User: Which surface of TusB, a sulfurtransferase complex subunit, does this antibody Fv cover?

Target: MPALHLLANPEAARTCLLAASDGDAVLLIGDGVFARRIAGRSGIRFGVLKDDAASRGLEPMAGLEVLTYDGFVEWVANFAKTVTWR

Starting binder: VH: EVQLQQSGAELVKPGASVKLSCKASGYTFTISFMHWVKQRPGRGLEWIGRIFIDRGIVKYNLKFKSKATLTVDKPSSTAYMQLSSLTSEDSAVYYCARELHGTDPGYTYWGQGTTLTVSS VL: QAVVTQESALTTSPGETVTLTCRSSTGAVAGYYVINWVQEKPRHLFTGLIGGTSGRYPGVPARFSGSLIGNKAALTITGAQTEDEAIYFCALRYDGLTVFGGGTKLTVL

Backbone model:
Amino acid sequence: MPALHLLANPEAARTCLLAASDGDAVLLIGDGVFARRIAGRSGIRFGVLKDDAASRGLEPMAGLEVLTYDGFVEWVANFAKTVTWR
Amino acid sequence: EVQLQQSGAELVKPGASVKLSCKASGYTFTISFMHWVKQRPGRGLEWIGRIFIDRGIVKYNLKFKSKATLTVDKPSSTAYMQLSSLTSEDSAVYYCARELHGTDPGYTYWGQGTTLTVSS
Amino acid sequence: QAVVTQESALTTSPGETVTLTCRSSTGAVAGYYVINWVQEKPRHLFTGLIGGTSGRYPGVPARFSGSLIGNKAALTITGAQTEDEAIYFCALRYDGLTVFGGGTKLTVL
């Protein structure tokens, strides 16, 4: 039941983490990159889409895997389902 | 206890292919990757690529893209690396290493290594 | 492709503090790479020590700590012990691709 959570709304970060289970991943996209301090929960993989952070003038935080669009596609393919948090 | 058991040493001729194995045991899989790493004396470690165990999706170091093929057999919990068109430059010790999650230490558990010797 | 550089060898003594560094040819490490540190002991015994810059694996002695110093990743051993004699590799990961450093041989005399 591993899921990829696409966090597009930083205000949904808390709810996203409450819904996530061990083995899930959270990828910050769009405005969700403003929740970049979310990382640090054991059992969850965290990433950030490079171009979305860069276009908003944000440097990625330690503990977040930086992904290009190719890395994003790989993550989407790796998980059984994708949940978007807007 | 977590263990990664690799196949035994190989002595092969140039131009041949070889398939190395890495059997995982002692844990319940979650979303994880298996990495393959090459070590030659005095040359440090070279990352070959990784395979996502659940889906069999591979990412390669471009240097190894036409040399190595990574696969997995999920029922046997075994990862494989095939090396093709062998030359003396392929003589090395090859490791598998497990990665569970991005916030874990990563590369925490390694196999014991498989020595490959490509004879002239 | 990035070249990851580490000191080739360092010598320390029991009880001393030693810092190993890891730099990327592409520039600053902070906020760009996921950083791991791995220890190799004799007979190809590899163990992960640090991930995510400073995250110590449970069971790794507290004398090992990871940090960022300027543009580099750093592994510090506070109060080195004779069993810490080993080769230490850093690994820098970006977009799922990993580059290992050349390794630092630490001698503890």

Advisor: The heavy chain covers the target's Gly23 loop, Arg45 and the helix bearing Glu74 and Asn78, while the light chain lies along target Glu65 to Thr68. Numbering is sequential along each chain. All structures and binding outcomes here are computed predictions, not measurements. Each design modifies the best so far, called the template.

User: Suppose we change heavy-chain isoleucine 53 to proline and light-chain valine 34 to threonine. Is predicted binding poorer?

Advisor: No, better, and this becomes the template. Position 53 makes no lasting contact either way. Light-chain Val34 rests against target Glu65, whereas threonine only grazes target Leu64. Heavy-chain Phe52 and Asp54 gain packing on target Phe79 and Pro2, respectively. Proline may stiffen their loop, but neither substitution is tested alone.

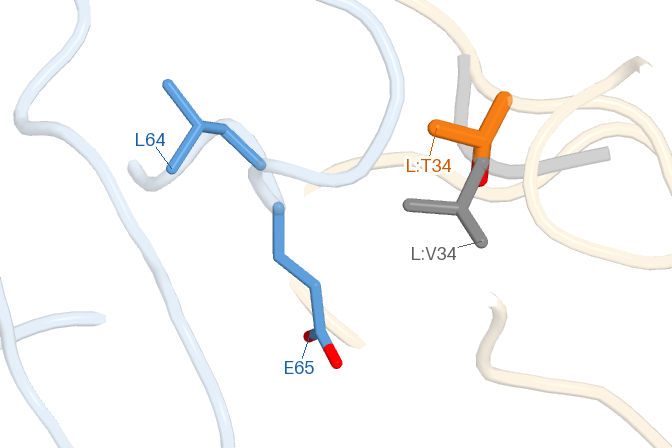
Light-chain valine 34 to threonine near target Leu64 and Glu65, with the old side chain gray, the new one orange and target residues blue. Only one of the repeated predictions is pictured each time, with dashes for its possible hydrogen bonds; only those that persist from model to model count as bonds in the text.

User: Following light-chain tyrosine 32 to alanine and tyrosine 94 to glutamate, how does predicted binding compare?

Advisor: It is comparable, so the template stays. Alanine gives up most of the ring's packing on target Lys50, Pro60 and Val66. Glutamate replaces a hydrogen bond to target Lys50 with a salt bridge, keeping contact with Thr68 but not Val66. The charge pair may offset the lost packing.

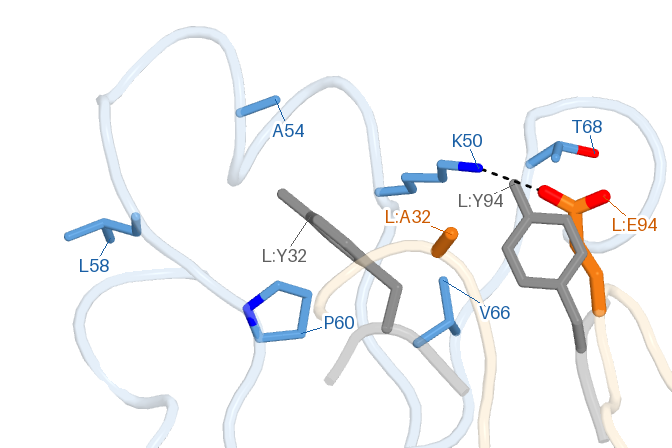
Light-chain tyrosine 32 to alanine and tyrosine 94 to glutamate near target Lys50, Pro60, Val66 and Thr68.

User: Would heavy-chain isoleucine 31 to threonine and arginine 55 to leucine, with light-chain tyrosine 32 to phenylalanine, improve the binder?

Advisor: Probably not; it looks far worse, with no reliable pose. In the template, heavy-chain Ile31 touches target Gly23, and heavy-chain Arg55 hydrogen-bonds to the target Phe79 backbone, which leucine's side chain cannot do. Phenylalanine keeps the ring but drops the hydroxyl. The cause cannot be singled out.

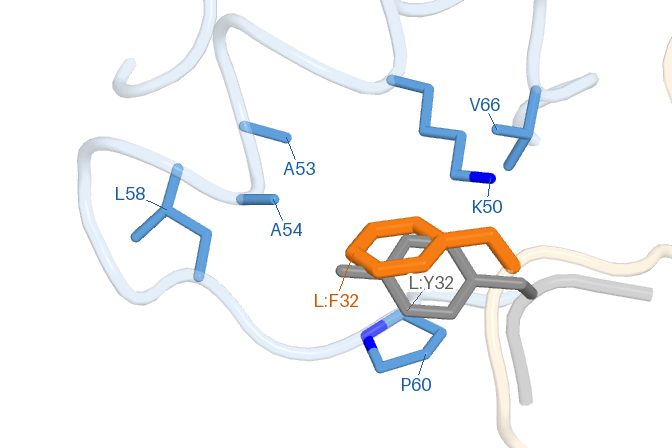
Light-chain tyrosine 32 to phenylalanine near target Lys50, Pro60 and Val66.

User: Suppose we change heavy-chain phenylalanine 52 to asparagine, threonine 103 to glycine and aspartate 104 to serine. Is predicted binding poorer?

Advisor: No, better, and all three enter the template. Asparagine trades packing on target Asn78 and Phe79 for a hydrogen bond to Asn78. Threonine touches target Gly40, whereas glycine forms backbone hydrogen bonds with target Gly23, Asp24 and Arg45, plausibly because it can approach more closely. Serine brushes target Gly43, where aspartate has no stable partner. The gain belongs to the set.

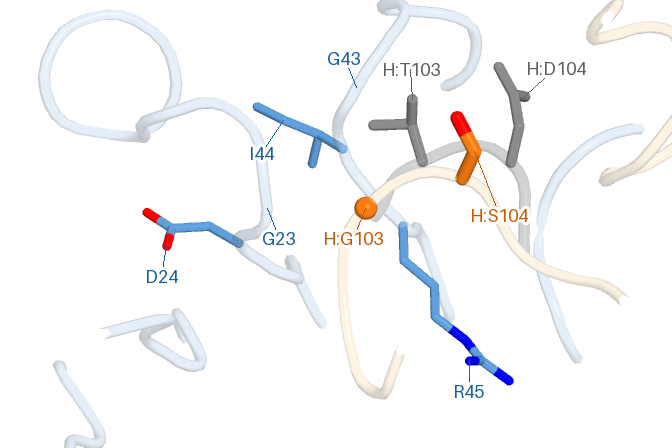
Heavy-chain threonine 103 to glycine and aspartate 104 to serine near target Gly23, Asp24, Gly43 and Arg45, with the old binder overlaid on the new pose.

User: Following heavy-chain glutamate 99 to tryptophan and light-chain arginine 93 to tyrosine, how does predicted binding compare?

Advisor: It is far worse, and the binder shifts. The glutamate's salt bridge to target Arg45 and the arginine's to target Glu65 both disappear. Tyrosine lies against Glu65 and tryptophan hardly reaches it, suggesting that rings poorly replace complementary charges here.

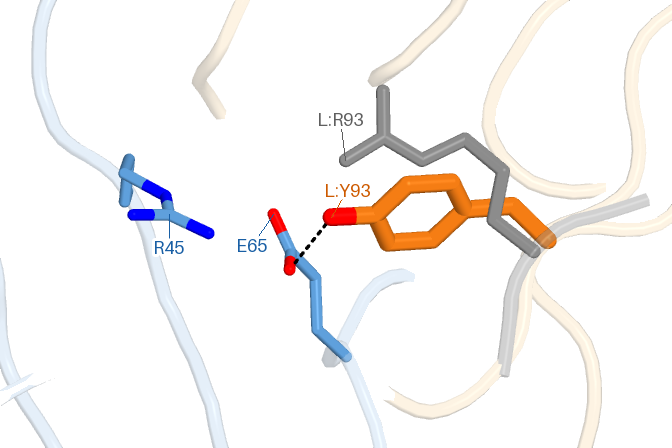
Light-chain arginine 93 to tyrosine near target Arg45 and Glu65.

User: Would heavy-chain phenylalanine 33 to glutamate and leucine 100 to phenylalanine, with light-chain tyrosine 94 to valine, help?

Advisor: Probably not; it looks worse. Glutamate leaves target Asn78 to pair with Arg45, but the pose moves, and heavy-chain Glu99 and Lys59 lose their salt bridges to target Arg45 and Glu74. Position 100 loses its backbone hydrogen bond to target Arg45. Valine still meets target Val66 but cannot hydrogen-bond to Lys50.

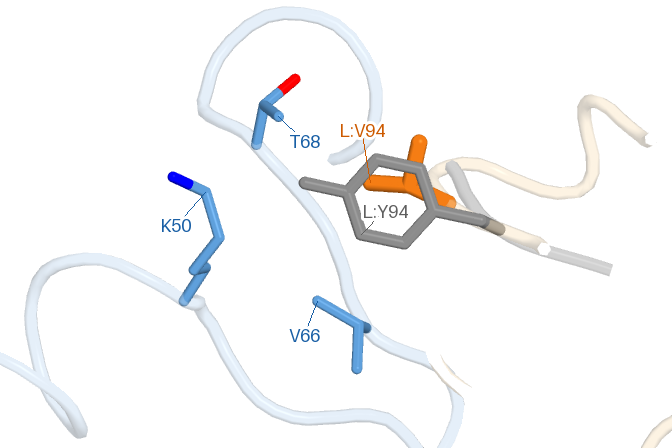
Light-chain tyrosine 94 to valine near target Lys50, Val66 and Thr68.

User: Suppose we change only heavy-chain phenylalanine 33 to isoleucine. Is predicted binding poorer?

Advisor: Yes, poorer. Phenylalanine lies against target Asn78, while isoleucine contacts target Arg45 instead. A flat ring may suit the asparagine's amide better than a shorter, branched side chain does.

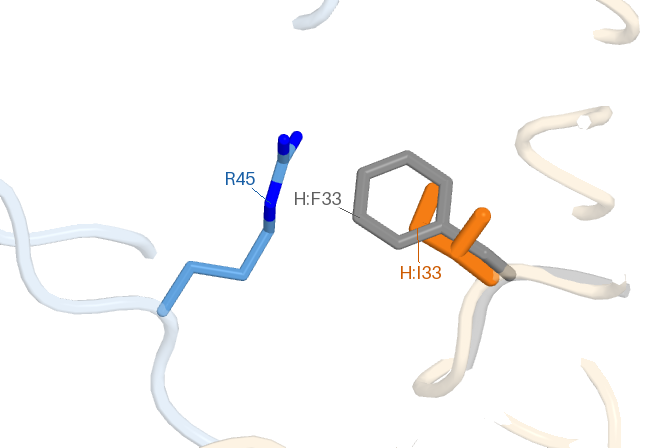
Heavy-chain phenylalanine 33 to isoleucine near target Arg45, with the old binder overlaid on the new pose.

User: Following heavy-chain leucine 100 to glutamine and glycine 102 to proline, how does predicted binding compare?

Advisor: It is worse. Position 100 again loses its backbone bond to target Arg45. Glycine sits lightly against target Gly23 to Ala25, Arg45 and Phe79, whereas proline skims target Arg41 to Gly43. The loop appears displaced, perhaps by proline's restricted backbone.

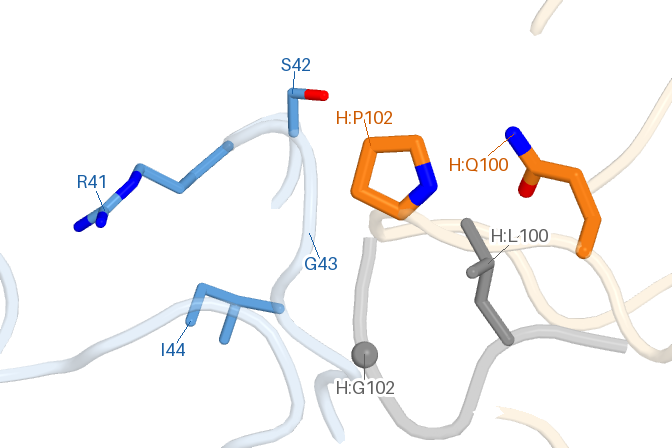
Heavy-chain leucine 100 to glutamine and glycine 102 to proline near target Arg41 to Ile44, with the old binder overlaid on the new pose.

User: Would heavy-chain isoleucine 31 to glycine, with light-chain threonine 34 to valine and aspartate 95 to isoleucine, help?

Advisor: Probably not; it looks far worse, and no dependable pose emerges. In the template, the isoleucine only grazes target Pro2, and the threonine covers target Gly63 to Glu65. The aspartate pairs backbones with target Val66 and hydrogen-bonds to Thr68. Losing its polar side chain is a plausible cause, though not an isolated one.

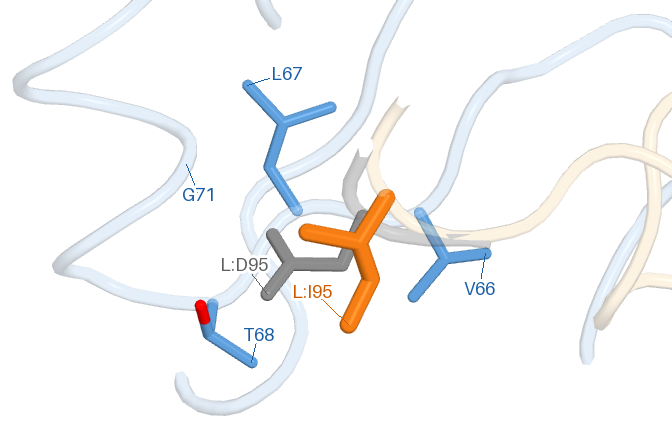
Light-chain aspartate 95 to isoleucine near target Val66, Leu67, Thr68 and Gly71.

User: Suppose we change heavy-chain histidine 101 to isoleucine. Is predicted binding poorer?

Advisor: No, far better, and this becomes the template. The backbone bond to target Arg45 survives. Histidine's packing and hydrogen bond at target Asn78 give way to packing on Phe79, and heavy-chain Ser104 gains a hydrogen bond to the target Gly43 backbone. A nonpolar side chain seems to suit that aromatic neighbor.

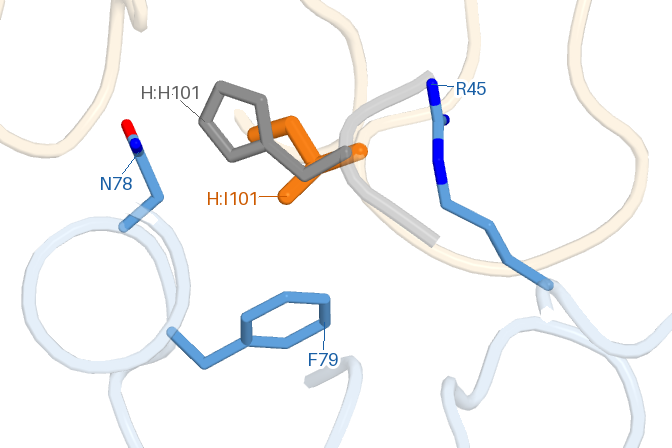
Heavy-chain histidine 101 to isoleucine near target Arg45, Asn78 and Phe79.

User: Following heavy-chain glycine 103 to tyrosine, how does predicted binding compare?

Advisor: It is far worse. Tyrosine packs against target Asp22, Gly23 and Gly43 and keeps a backbone bond to Arg45, but those to Gly23 and Asp24 vanish. Light-chain Arg93 also loses its salt bridge to target Glu65. As with threonine earlier, a side chain here seems to prevent close backbone pairing.

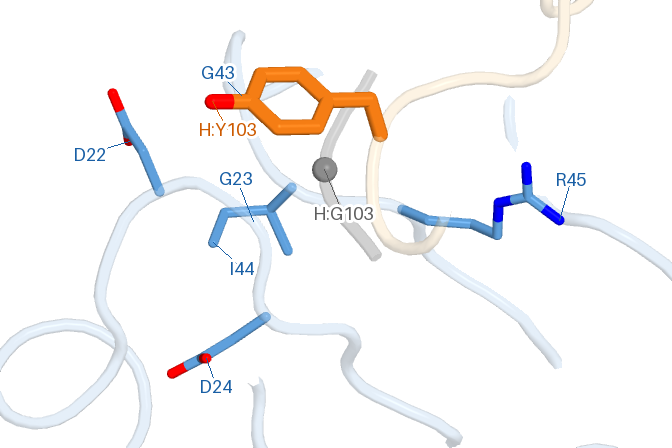
Heavy-chain glycine 103 to tyrosine near target Asp22 to Asp24 and Gly43 to Arg45.

User: Would heavy-chain asparagine 52 to leucine and glutamate 99 to glutamine help?

Advisor: Probably not; it looks far worse, without a trustworthy pose. Leucine cannot reproduce asparagine's hydrogen bonds to target Asn78, and glutamine lacks the charge that pairs with target Arg45. Either loss could matter, despite the similar sizes.

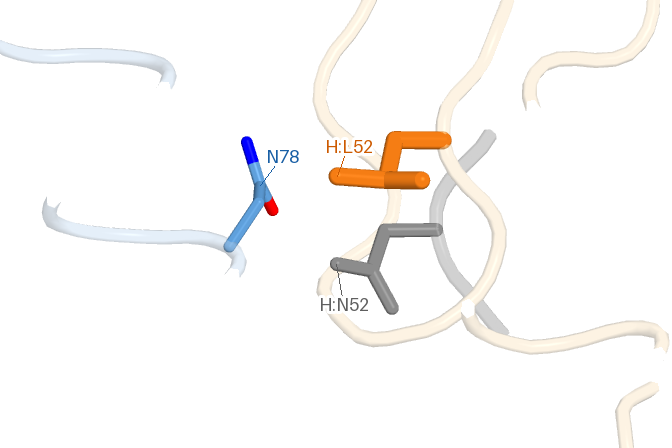
Heavy-chain asparagine 52 to leucine near target Asn78.

User: Suppose we change light-chain glycine 52 to tyrosine. Is predicted binding poorer?

Advisor: No, about as good, and the template stays. Glycine scarcely meets target Gly63, while tyrosine covers Gly63 and Glu65 and hydrogen-bonds to the target Phe46 backbone. However, light-chain Arg93 and Tyr94 lose their bonds to target Glu65 and Lys50, so gains and losses may cancel.

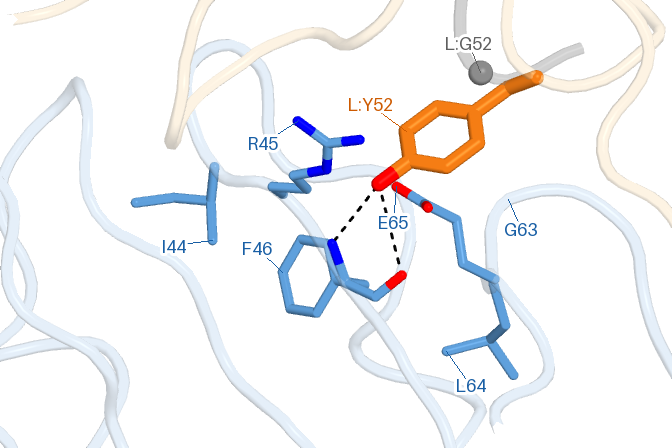
Light-chain glycine 52 to tyrosine near target Phe46, Gly63 and Glu65.

User: Following heavy-chain arginine 55 to phenylalanine and glycine 102 to valine, with light-chain glycine 31 to lysine, how does predicted binding compare?

Advisor: It is far worse, and the pose changes. Phenylalanine lies along target Asn78 to Ala80 but loses arginine's hydrogen bond to the Ala77 backbone. Lysine, like the glycine it replaces, makes only glancing contact near target Pro60. Valine moves toward target Ser42, and heavy-chain Leu100 and Ile101 lose their backbone bonds to target Arg45. As with proline, replacing glycine 102 may unseat the loop.

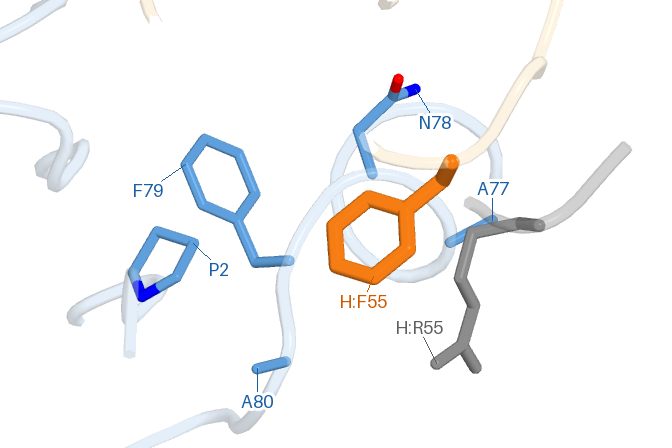
Heavy-chain arginine 55 to phenylalanine near target Ala77 to Ala80.

User: Would heavy-chain phenylalanine 33 to tyrosine and glutamate 99 to arginine, with light-chain glycine 52 to alanine, help?

Advisor: Probably not; it looks worse. Tyrosine stays against target Asn78 and adds a hydrogen bond, while alanine, like glycine, just brushes target Gly63. Arginine loses the salt bridge to target Arg45 and finds no lasting partner. That charge reversal is the likeliest cause, although unproven.

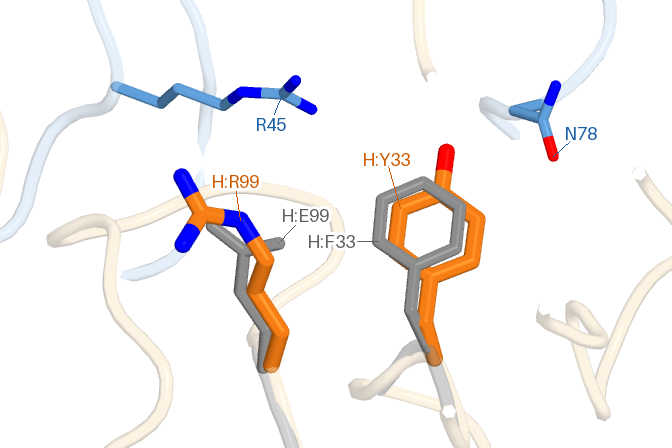
Heavy-chain phenylalanine 33 to tyrosine and glutamate 99 to arginine near target Arg45 and Asn78.

User: Which design is best overall?

Advisor: The one with heavy-chain Asn52, Pro53, Ile101, Gly103 and Ser104 and light-chain Thr34. It is predicted to bind far better than the start, with a confidently modelled interface.

Final binder: VH: EVQLQQSGAELVKPGASVKLSCKASGYTFTISFMHWVKQRPGRGLEWIGRINPDRGIVKYNLKFKSKATLTVDKPSSTAYMQLSSLTSEDSAVYYCARELIGGSPGYTYWGQGTTLTVSS VL: QAVVTQESALTTSPGETVTLTCRSSTGAVAGYYTINWVQEKPRHLFTGLIGGTSGRYPGVPARFSGSLIGNKAALTITGAQTEDEAIYFCALRYDGLTVFGGGTKLTVL

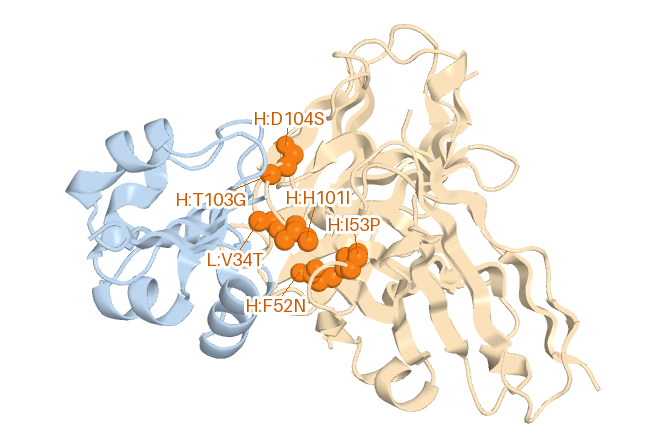
The final complex, with the target pale blue, the binder pale orange and side chains that differ from the start as orange spheres.

User: What does this target want from a binder?

Advisor: The predictions favor a heavy-chain CDR3 whose backbone pairs closely with target Gly23, Asp24 and Arg45, with glycine at 103 and probably 102, and nonpolar isoleucine at 101 against target Phe79. Around target Asn78, they favor a ring at heavy-chain 33 and hydrogen-bonding side chains at 52 and 55.

The favored design also matches charges: heavy-chain Glu99 with target Arg45, heavy-chain Arg50 and Lys59 with target Glu74, and light-chain Arg93 with target Glu65. Light-chain Asp95 holds target Val66 to Thr68, while light-chain 32, 52 and 94 tolerate some change.

The predictions argue against bulk at heavy-chain 103 and losing the ring at heavy-chain 33. They also discourage removing the charge at heavy-chain 99 or the polar side chain at light-chain 95, though that evidence comes only from combined substitutions.